User: The target is a WYL domain-containing protein from Sphingomonadaceae, and the binder is a nanobody. Both are numbered sequentially along the chains shown.
Target sequence: MPAVSQSYLALALALESRTPLRCRYGGHERVICPIILGHRGGEEMALVYQVAGDTSGGPLAEPQWKCLRVSQVRDLALADAAWVSGRAHTQLQHCVATVDYDVDPASRYAPRRSLGDLRDAG
Starting binder, the first current lead: QVQLVESGGGLVQAGGSLRLSCAASGFTSSIVFGYWYRQAPGKEREWVAAILVLNGSTEYADSVKGRFTISRDNAKNTVYLQMNSLKPEDTAVYYCYVASRGRYWGQGTQVTVSA

The predicted pose of the binder on its target:
């Protein structure tokens, strides 16, 4: 297993176990379901489905896809929420350039690691 | 090599308490999440409680909030479930589930709550 941040590891395991999380990001508390994890330009990135909390544009009106830089995710904790994998996309996502993990077992992004690799890395 | 051993189950009267333990051995990395699930006869396995070990953050199914408490002891590599004010509907096999750099299930421990 290559070295990853603690937040990345927690997000990856939450993705695999379908565990909703809450965090602070951009000064706002958010309830998220991690959907795709990987890298962009050497940075750890997460595409998440935000199901509750606030955004930079105000309180969340309905669940939305959000692109997070994992290094800016703070105060990860368990959330009192049901897991939602999000609605099917009609467009390709560009948040995560090199995809490591995808909650969809039929991912079209050719994840570099299977969801099982987290437990067998080393 | 990696083993989870649940203990603490048994028969108890309604209103009673039990403490379940899930002792982990053979792990080479820290536990990240601990969970308890349960399965009553003829039903699907259901989530009961979770803990994020890093900071002790916890969450519970609505049916057990205020009665059950999940906790951990990192020195013993053990996750616990304190079950208070038990009801007959809590009767089930309780399973420990641990996520680290792998996923591991215990074998289950029977909890039976008599009226």
């Amino acid at each position: 297993m290559p070295a990853v941040s603690q937040s990345y590891l927690a997000l990856a395991l939450a993705l695999e176990s379908r565990t909703p999380l809450r965090c602070r990001y951009g000064g706002h508390e958010r309830v998220i379901c991690p959907i795709i994890l990987g890298h962009r330009g050497g940075e750890e990135m997460a595409l998440v489905y935000q199901v509750a909390g606030d955004t930079s544009g105000g309180p969340l009106a309905e669940p939305q896809w959000k692109c997070l830089r994992v290094s800016q995710v703070r105060d990860l904790a368990l959330a009192d929420a049901a897991w939602v994998s999000g609605r099917a996309h009609t467009q390709l996502q560009h948040c995560v350039a090199t995809v490591d993990y995808d909650v969809d077992p039929a991912s079209r992004y050719a994840p570099r690691r299977s969801l099982g690799d987290l437990r067998d890395a080393g | 090599q990696v083993q989870l051993v649940e203990s603490g189950g048994g028969l108890v009267q309604a209103g009673g308490s039990l403490r379940l333990s899930c002792a982990a051995s053979g792990f080479t990395s820290s536990i990240v999440f601990g969970y308890w699930y349960r399965q009553a006869p003829g039903k699907e396995r259901e989530w009961v409680a979770a803990i994020l070990v890093l900071n002790g953050s916890t969450e519970y199914a609505d049916s057990v909030k205020g009665r059950f408490t999940i906790s951990r002891d990192n020195a013993k590599n053990t996750v616990y479930l304190q079950m208070n004010s038990l009801k007959p509907e809590d009767t089930a096999v309780y399973y420990c589930y641990v996520a680290s750099r792998g996923r591991y299930w215990g074998q289950g421990t029977q909890v039976t709550v008599s009226a």
Where does the binder sit?

Model: Mostly on the target's first helix, from Q6 to S17, with the loop L76 to D80 on one side and the tail L118 to A121 on another. L9, A10, L13 and L78 offer a greasy surface; E16 and D80 are negative, R119 positive. The structures here, and every statement about better or worse binding, are computed predictions, not measurements.

User: The first candidate combines I51N in CDR2 with R103K in CDR3. I51 only grazes the target's L78, while R103 packs against E16, forms a salt bridge with it and lies near the like-charged R119. Which is predicted to bind more tightly, this variant or the current lead?

Model: The current lead, by a wide predicted margin. The model finds no reliable placement for the double variant, so its new contacts are unknown. K103 keeps the positive charge, so lost charge is not an obvious cause; polar N51 facing greasy L78 may contribute, but the pair cannot be separated.

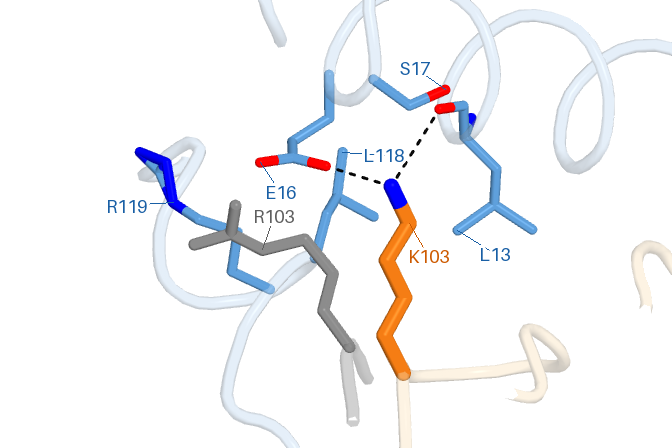
Close-up of R103K, with the old side chain gray, the new one orange, and target residues L13, E16, S17, L118 and R119 blue. The close-ups each come from a single predicted structure, whose polar contacts are dashed; some don't hold up in repeat predictions, and the text doesn't count them.

User: Next, Y35K in CDR1 with R101V in CDR3. Y35 hydrogen-bonds to the target's S17 and T19; R101 bonds backbone to backbone with R119 and D120. Do these replacements tend to improve or spoil binding?

Model: They are predicted to spoil it badly, and the current lead stays. Again no trustworthy pose emerges. Lysine lacks tyrosine's aromatic ring, which may matter, but R101V changes at the same time and neither can be blamed alone.

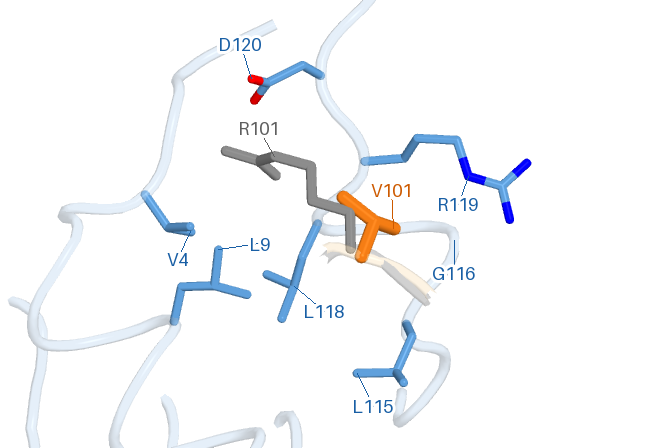
Close-up of R101V, with target residues V4, L9, L115, G116, L118, R119 and D120.

User: What about I51R with S100E, in CDR2 and CDR3? I51 lightly touches L78, and S100 lightly touches L13. Does the pair compromise binding?

Model: Yes, severely, according to the prediction, so the lead is unchanged. The model cannot place this variant with confidence either. Both replacements bring a charge close to a greasy target leucine, a likely handicap, though their shares are unknown.

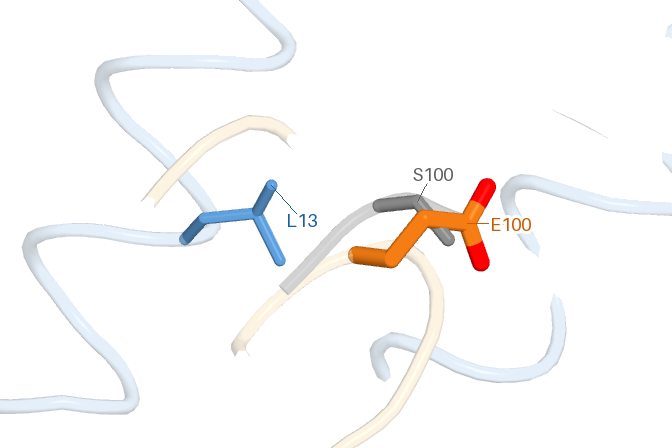
Close-up of S100E, with target residue L13.

User: Now E59D in CDR2 with R103I in CDR3. E59 packs on L78, A79 and D80, and its side chain bonds to D80's backbone despite the like charge nearby. R103 has its salt bridge with E16. Compared with the current lead, which should bind more tightly?

Model: The current lead is expected to; the variant is modelled as worse. D59 touches only D80, still a like charge, and its bond there is gone. I103 rests on E16 but, being uncharged, cannot form the salt bridge. R101 also loses its backbone bond to R119. Both replacements could plausibly contribute.

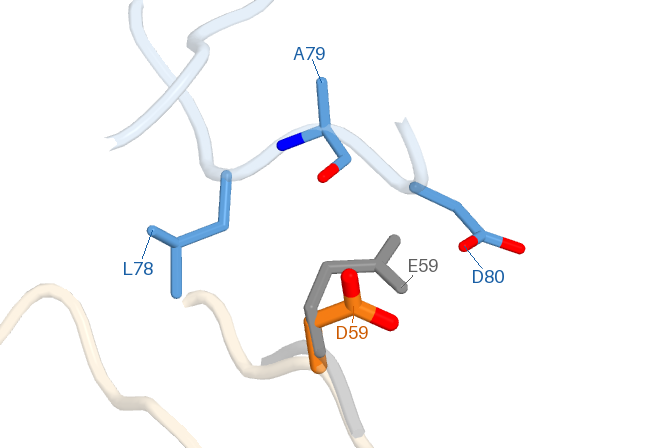
Close-up of E59D in the variant that also carries R103I, with target residues L78, A79 and D80.

User: Then take E59D alone, with E59 making those same contacts to L78, A79 and D80. Does it tend to improve or spoil binding?

Model: It is predicted to spoil it, so the lead holds. D59 is left with little more than its like charge near D80. L54 gains contact with Q6, while R103 no longer packs on E16. Aspartate is shorter than glutamate, which probably costs it reach; here that replacement alone is enough for a setback.

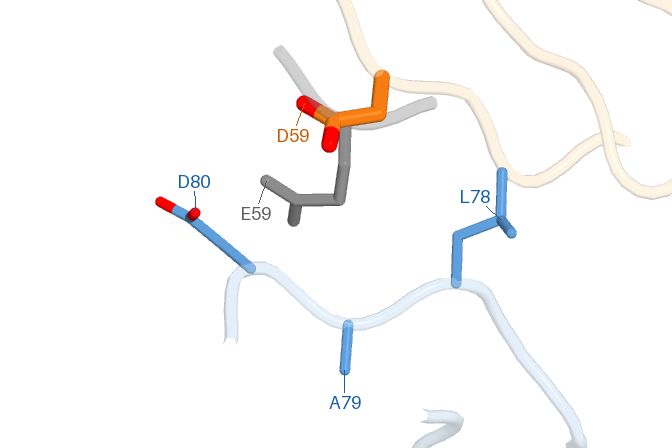
Close-up of E59D as the only replacement, with target residues L78, A79 and D80.

User: Move to CDR3: A99L. A99 is a small residue packed on L13. Is binding compromised?

Model: Yes, and heavily, in the prediction; A99 stays. No dependable pose is available to show what L99 would touch. Leucine adds bulk but no charge to pair with nearby E16, which may be why the extra size does not pay.

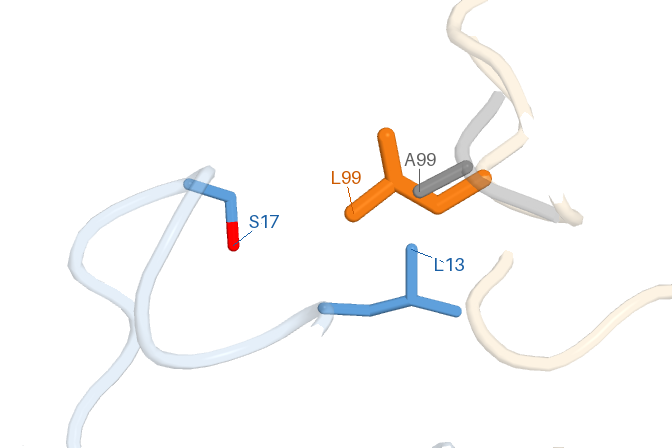
Close-up of A99L, with target residues L13 and S17.

User: The next candidate joins L54I in CDR2 to A99Y in CDR3. L54 barely meets Q6, and A99 packs on L13. Variant or current lead: which is the tighter predicted binder?

Model: The current lead; the variant is computed to be worse, despite new contacts. I54 packs on Q6 and L9 and bonds to Q6 through its own backbone. Y99 hydrogen-bonds to E16 and packs on E16 and S17, but leaves L13. R101 now packs on R119 but loses its backbone bond there, F33 leaves A10, and E59 loses its bond to D80's backbone. Those losses may outweigh the gains; the pair does not show which replacement is responsible.

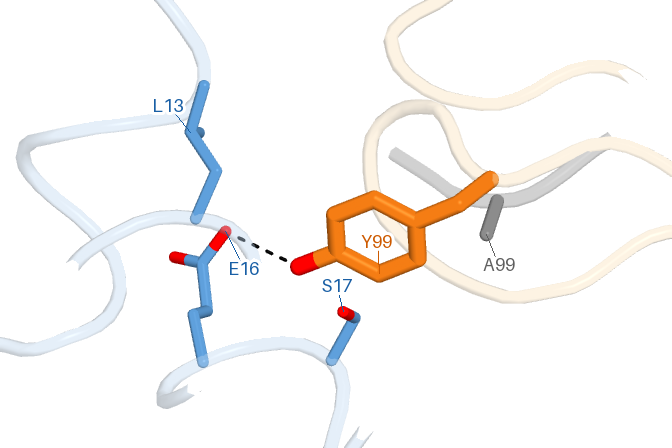
Close-up of A99Y, with the old binder laid onto the new pose and target residues L13, E16 and S17.

User: Back to CDR1 for Y35S, where Y35 bonds to S17 and T19. Would you expect improvement or harm?

Model: Great harm, by the prediction, and the lead remains. The variant has no confident placement. Serine retains a hydroxyl but is small and has no aromatic ring, so a hydroxyl by itself seems insufficient here.

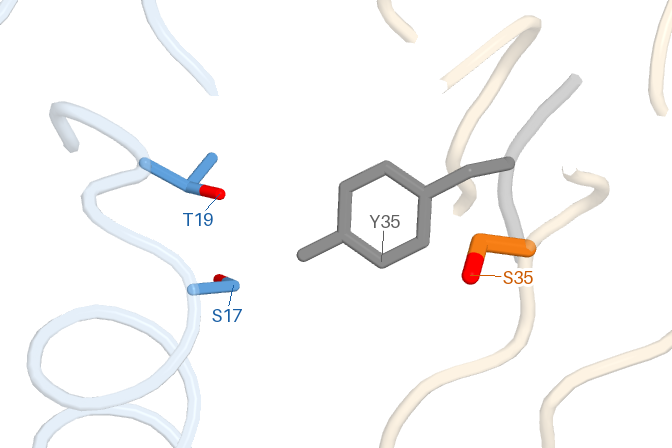
Close-up of Y35S, with target residues S17 and T19.

User: And F33P, also in CDR1? F33 fills a greasy area formed by A10, L13, A14, L21 and L78. Does replacing it compromise binding?

Model: Yes, the predicted loss is large, and F33 is kept. The model gives no firm pose. Proline is smaller and not aromatic, so it probably cannot cover that greasy surface as phenylalanine does.

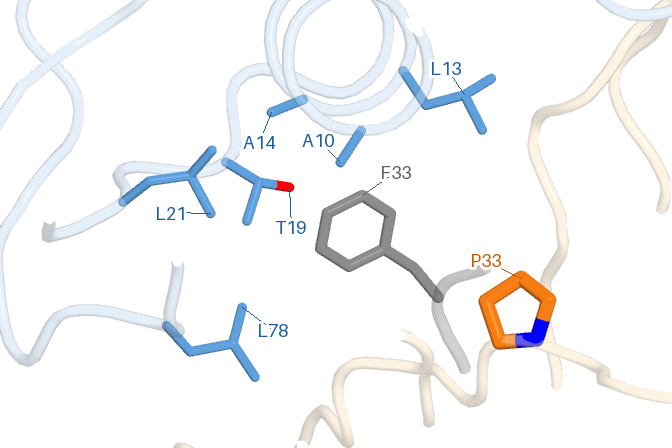
Close-up of F33P, with the variant laid onto the earlier design's pose and target residues A10, L13, A14, T19, L21 and L78.

User: Consider L54I by itself. L54 in CDR2 only brushes Q6. How does this variant compare with the current lead?

Model: The variant is predicted to bind better and becomes the current lead. I54 now packs on Q6, Y97 gains a hydrogen bond to E16, and R103 is no longer close to R119's like charge. Isoleucine is as greasy as leucine but differently branched, which may let it fit better against Q6.

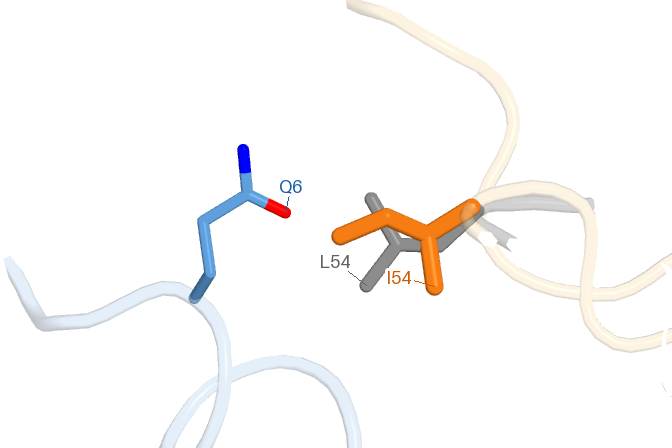
Close-up of L54I, with target residue Q6.

User: On that lead, A99Q. A99 still packs on L13. Does glutamine tend to improve or spoil binding?

Model: It is expected to spoil it by a large margin, so I54 is carried forward without it. Q99 merely skims L13, E16 and S17. R103 packs on R119 and bonds to its backbone, with like charges close, while F33 loses A14 and Y35 loses both S17 and T19. Glutamine is polar but neutral, so it cannot form a salt bridge with E16; that may be part of the reason.

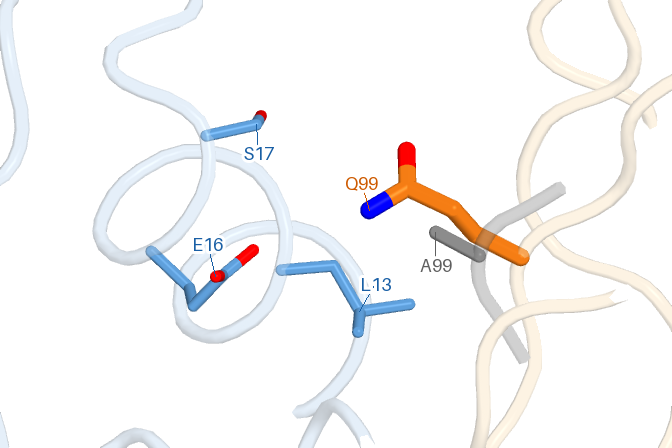
Close-up of A99Q, with target residues L13, E16 and S17.

User: Y35F and Y97H come together next, in CDR1 and CDR3. Y35 bonds to S17 and T19, Y97 to E16. Do they compromise binding?

Model: Yes, binding is predicted to be worse, and both tyrosines stay. Neither F35 nor H97 holds a steady target contact. R103 gains bonds to S17 and L13's backbone and packs on R119, but F33 leaves A14 and R101 loses its backbone bond to R119. Phenylalanine has no hydroxyl to replace Y35's bonds, a likely cost, though H97 may share the blame.

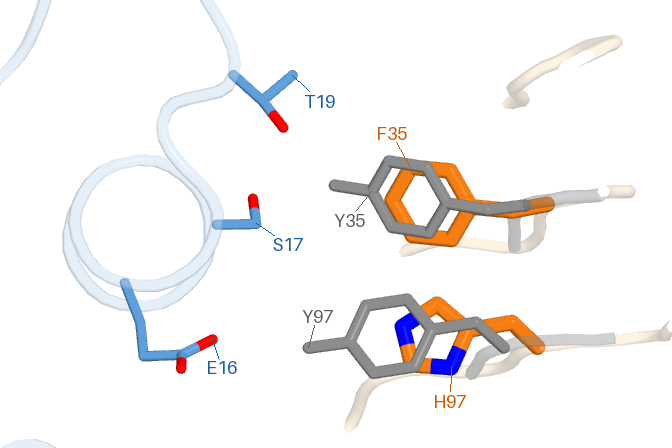
Close-up of Y35F and Y97H, with target residues E16, S17 and T19.

User: Next is S29F in CDR1. In the current lead, S29 hydrogen-bonds to D120. Which version is the tighter predicted binder?

Model: The current lead; S29F is modelled as worse. F29 finds no lasting contact, and Y97 loses its bond to E16, while R103 gains packing on R119. Phenylalanine's greasy side chain cannot hydrogen-bond to D120, which probably hurts.

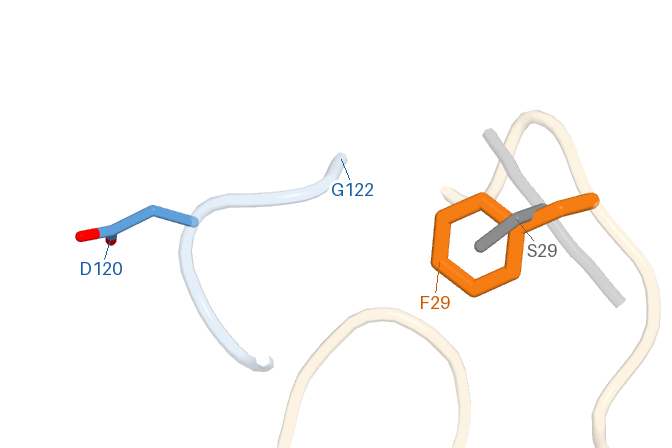
Close-up of S29F, with target residues D120 and G122.

User: N55S in CDR2 is next. N55's side chain bonds to the backbone of L76. Improvement or harm?

Model: Improvement, in the prediction, and this variant becomes the current lead. S55 keeps the bond to L76's backbone. I54 also packs on L76, R103 bonds to L13's backbone and Y104 meets A121. In exchange, F33 loses A14 and Y35 loses S17 and T19. Serine is smaller yet still polar, so it may keep the useful bond while taking less room.

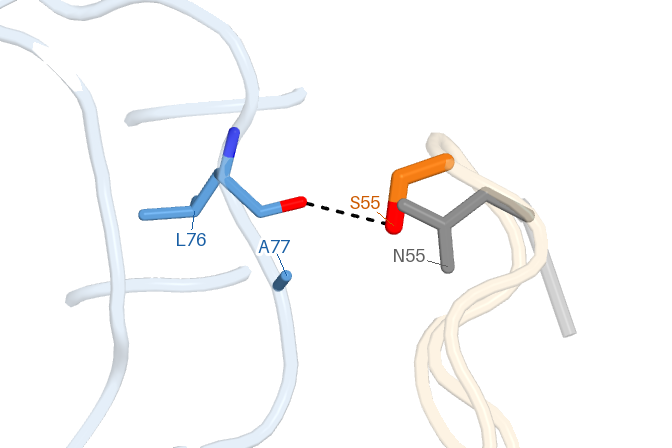
Close-up of N55S, with target residues L76 and A77.

User: From there, S55I with R103Y. S55 holds L76's backbone; R103 bonds to L13's backbone and forms a salt bridge with E16. Is binding compromised?

Model: Yes, drastically, as computed, so S55 and R103 remain. No reliable pose shows the new contacts. Isoleucine's side chain cannot hydrogen-bond and tyrosine has no positive charge for E16; either loss could matter, and the two are not separated.

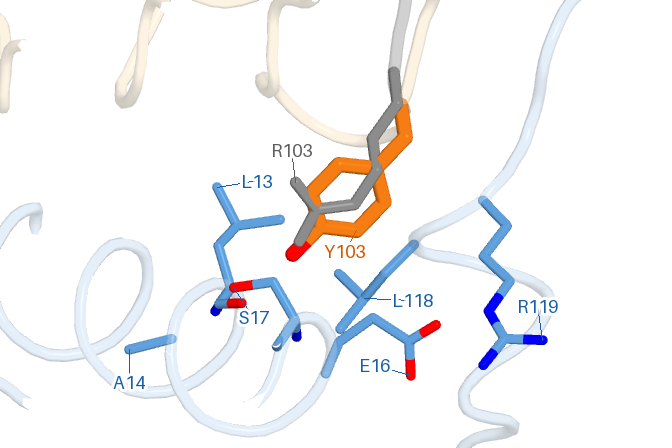
Close-up of R103Y, with target residues L13, A14, E16, S17, L118 and R119.

User: Now F33N. F33 currently packs on A10, L13, L21 and L78. How would the variant compare with the lead?

Model: The lead is predicted to bind far better. The variant cannot be placed confidently. Asparagine is smaller, polar and not aromatic, a poor match for so greasy a surface.

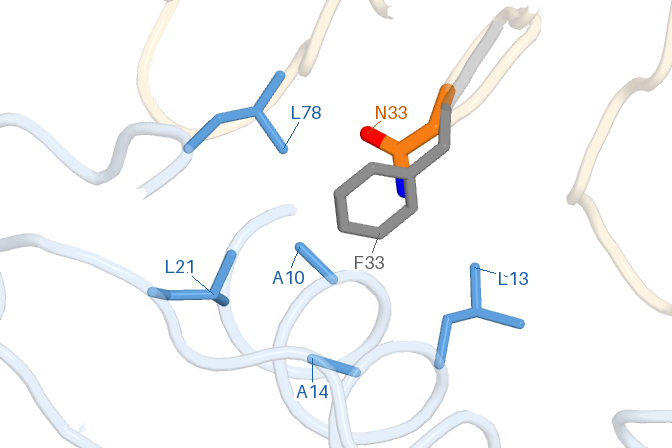
Close-up of F33N, with the variant laid onto the earlier design's pose and target residues A10, L13, A14, L21 and L78.

User: The next candidate pairs V53S in CDR2 with A99R in CDR3. V53 has no steady target contact, and A99 packs on L13. Do these replacements improve or spoil binding?

Model: Together they are predicted to improve it, and the variant becomes the current lead. R99 still packs on L13, adds a salt bridge with E16, and its side chain bonds to L118's backbone. G102 gains a backbone-to-backbone bond with L118. R103 gives up E16 and L13's backbone and sits near R119's like charge, and F33 leaves A10. Arginine's positive charge suits E16, a likely benefit; S53 touches nothing steadily, but its share is untested.

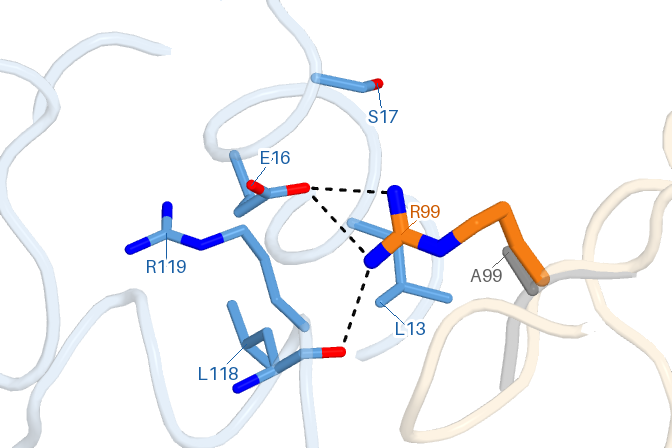
Close-up of A99R, with target residues L13, E16, S17, L118 and R119.

User: G102N, then, in CDR3, where G102 bonds to L118 backbone to backbone. Does that compromise binding?

Model: Yes, by a large predicted margin, so G102 stays. Yet N102 keeps that bond, packs on R119, D120 and A121, and bonds to D120's backbone. E59 gains A79 and R103 regains its salt bridge with E16, losing only its backbone bond to R119. These contacts do not explain the size of the drop.

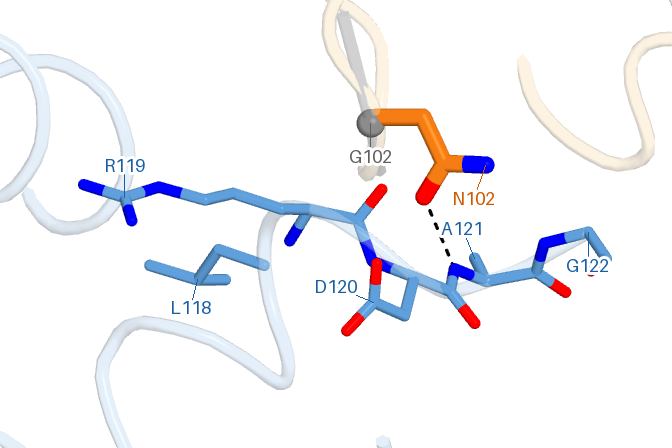
Close-up of G102N, with target residues L118, R119, D120, A121 and G122.

User: And L52M in CDR2? L52 packs on L76, A77 and L78. Which is the tighter predicted binder?

Model: The current lead; L52M is expected to be worse. M52 touches the same three residues, but I54 loses L76 and R101 loses L9. Methionine is more flexible than leucine, which may make it a less settled neighbour, though the contacts leave this uncertain.

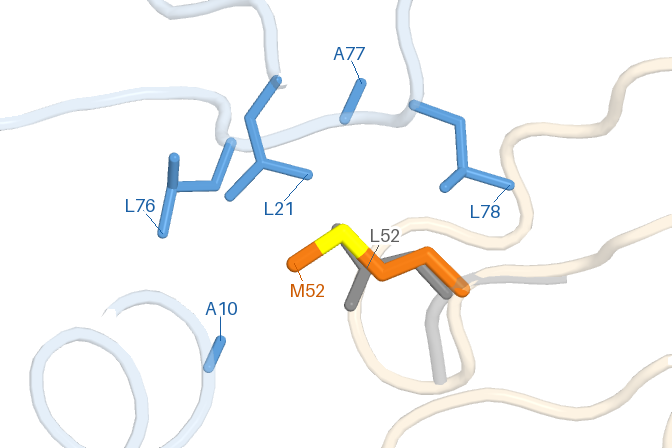
Close-up of L52M, with target residues A10, L21, L76, A77 and L78.

User: Which design is best overall, then?

Model: The lead that carries V53S, L54I, N55S and A99R, predicted to bind far better than the starting design.
Best design: QVQLVESGGGLVQAGGSLRLSCAASGFTSSIVFGYWYRQAPGKEREWVAAILSISGSTEYADSVKGRFTISRDNAKNTVYLQMNSLKPEDTAVYYCYVRSRGRYWGQGTQVTVSA

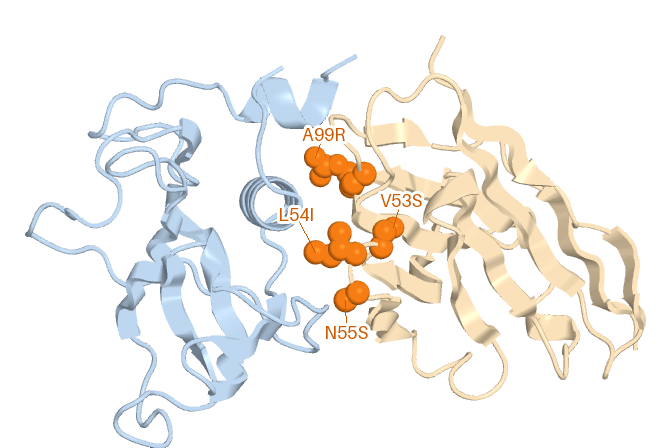
The whole final complex, with the target pale blue, the binder pale orange, and the side chains that differ from the start shown as orange spheres.

User: So what does this target want from a binder?

Model: The predictions favor a greasy core with well-placed polar and charged contacts around it. At 33, keep phenylalanine against L13, L21 and L78: proline and asparagine both fail badly. V32 covers L9, A10 and L13, but no replacement tests it. At 35, favor tyrosine; its ring may matter more than its hydrogen bonds, which disappear in the improved N55S variant.

In CDR2, favor leucine at 52, isoleucine at 54, and a small polar serine at 55 to hold L76's backbone. Keep glutamate at 59, since shorter aspartate loses ground even alone. Polar or charged residues at 51 look risky, though they appear only in failed pairs.

In CDR3, position 99 favors a positive side chain that reaches E16: neutral leucine and glutamine fail alone, and tyrosine fails alongside L54I. Arginine's success comes with V53S, so some doubt remains. Keep glycine at 102. Arginine at 103 also looks worth keeping, but lysine, isoleucine and tyrosine are tried there only in company. Finally, avoid a bulky greasy residue at 29, where serine can meet D120.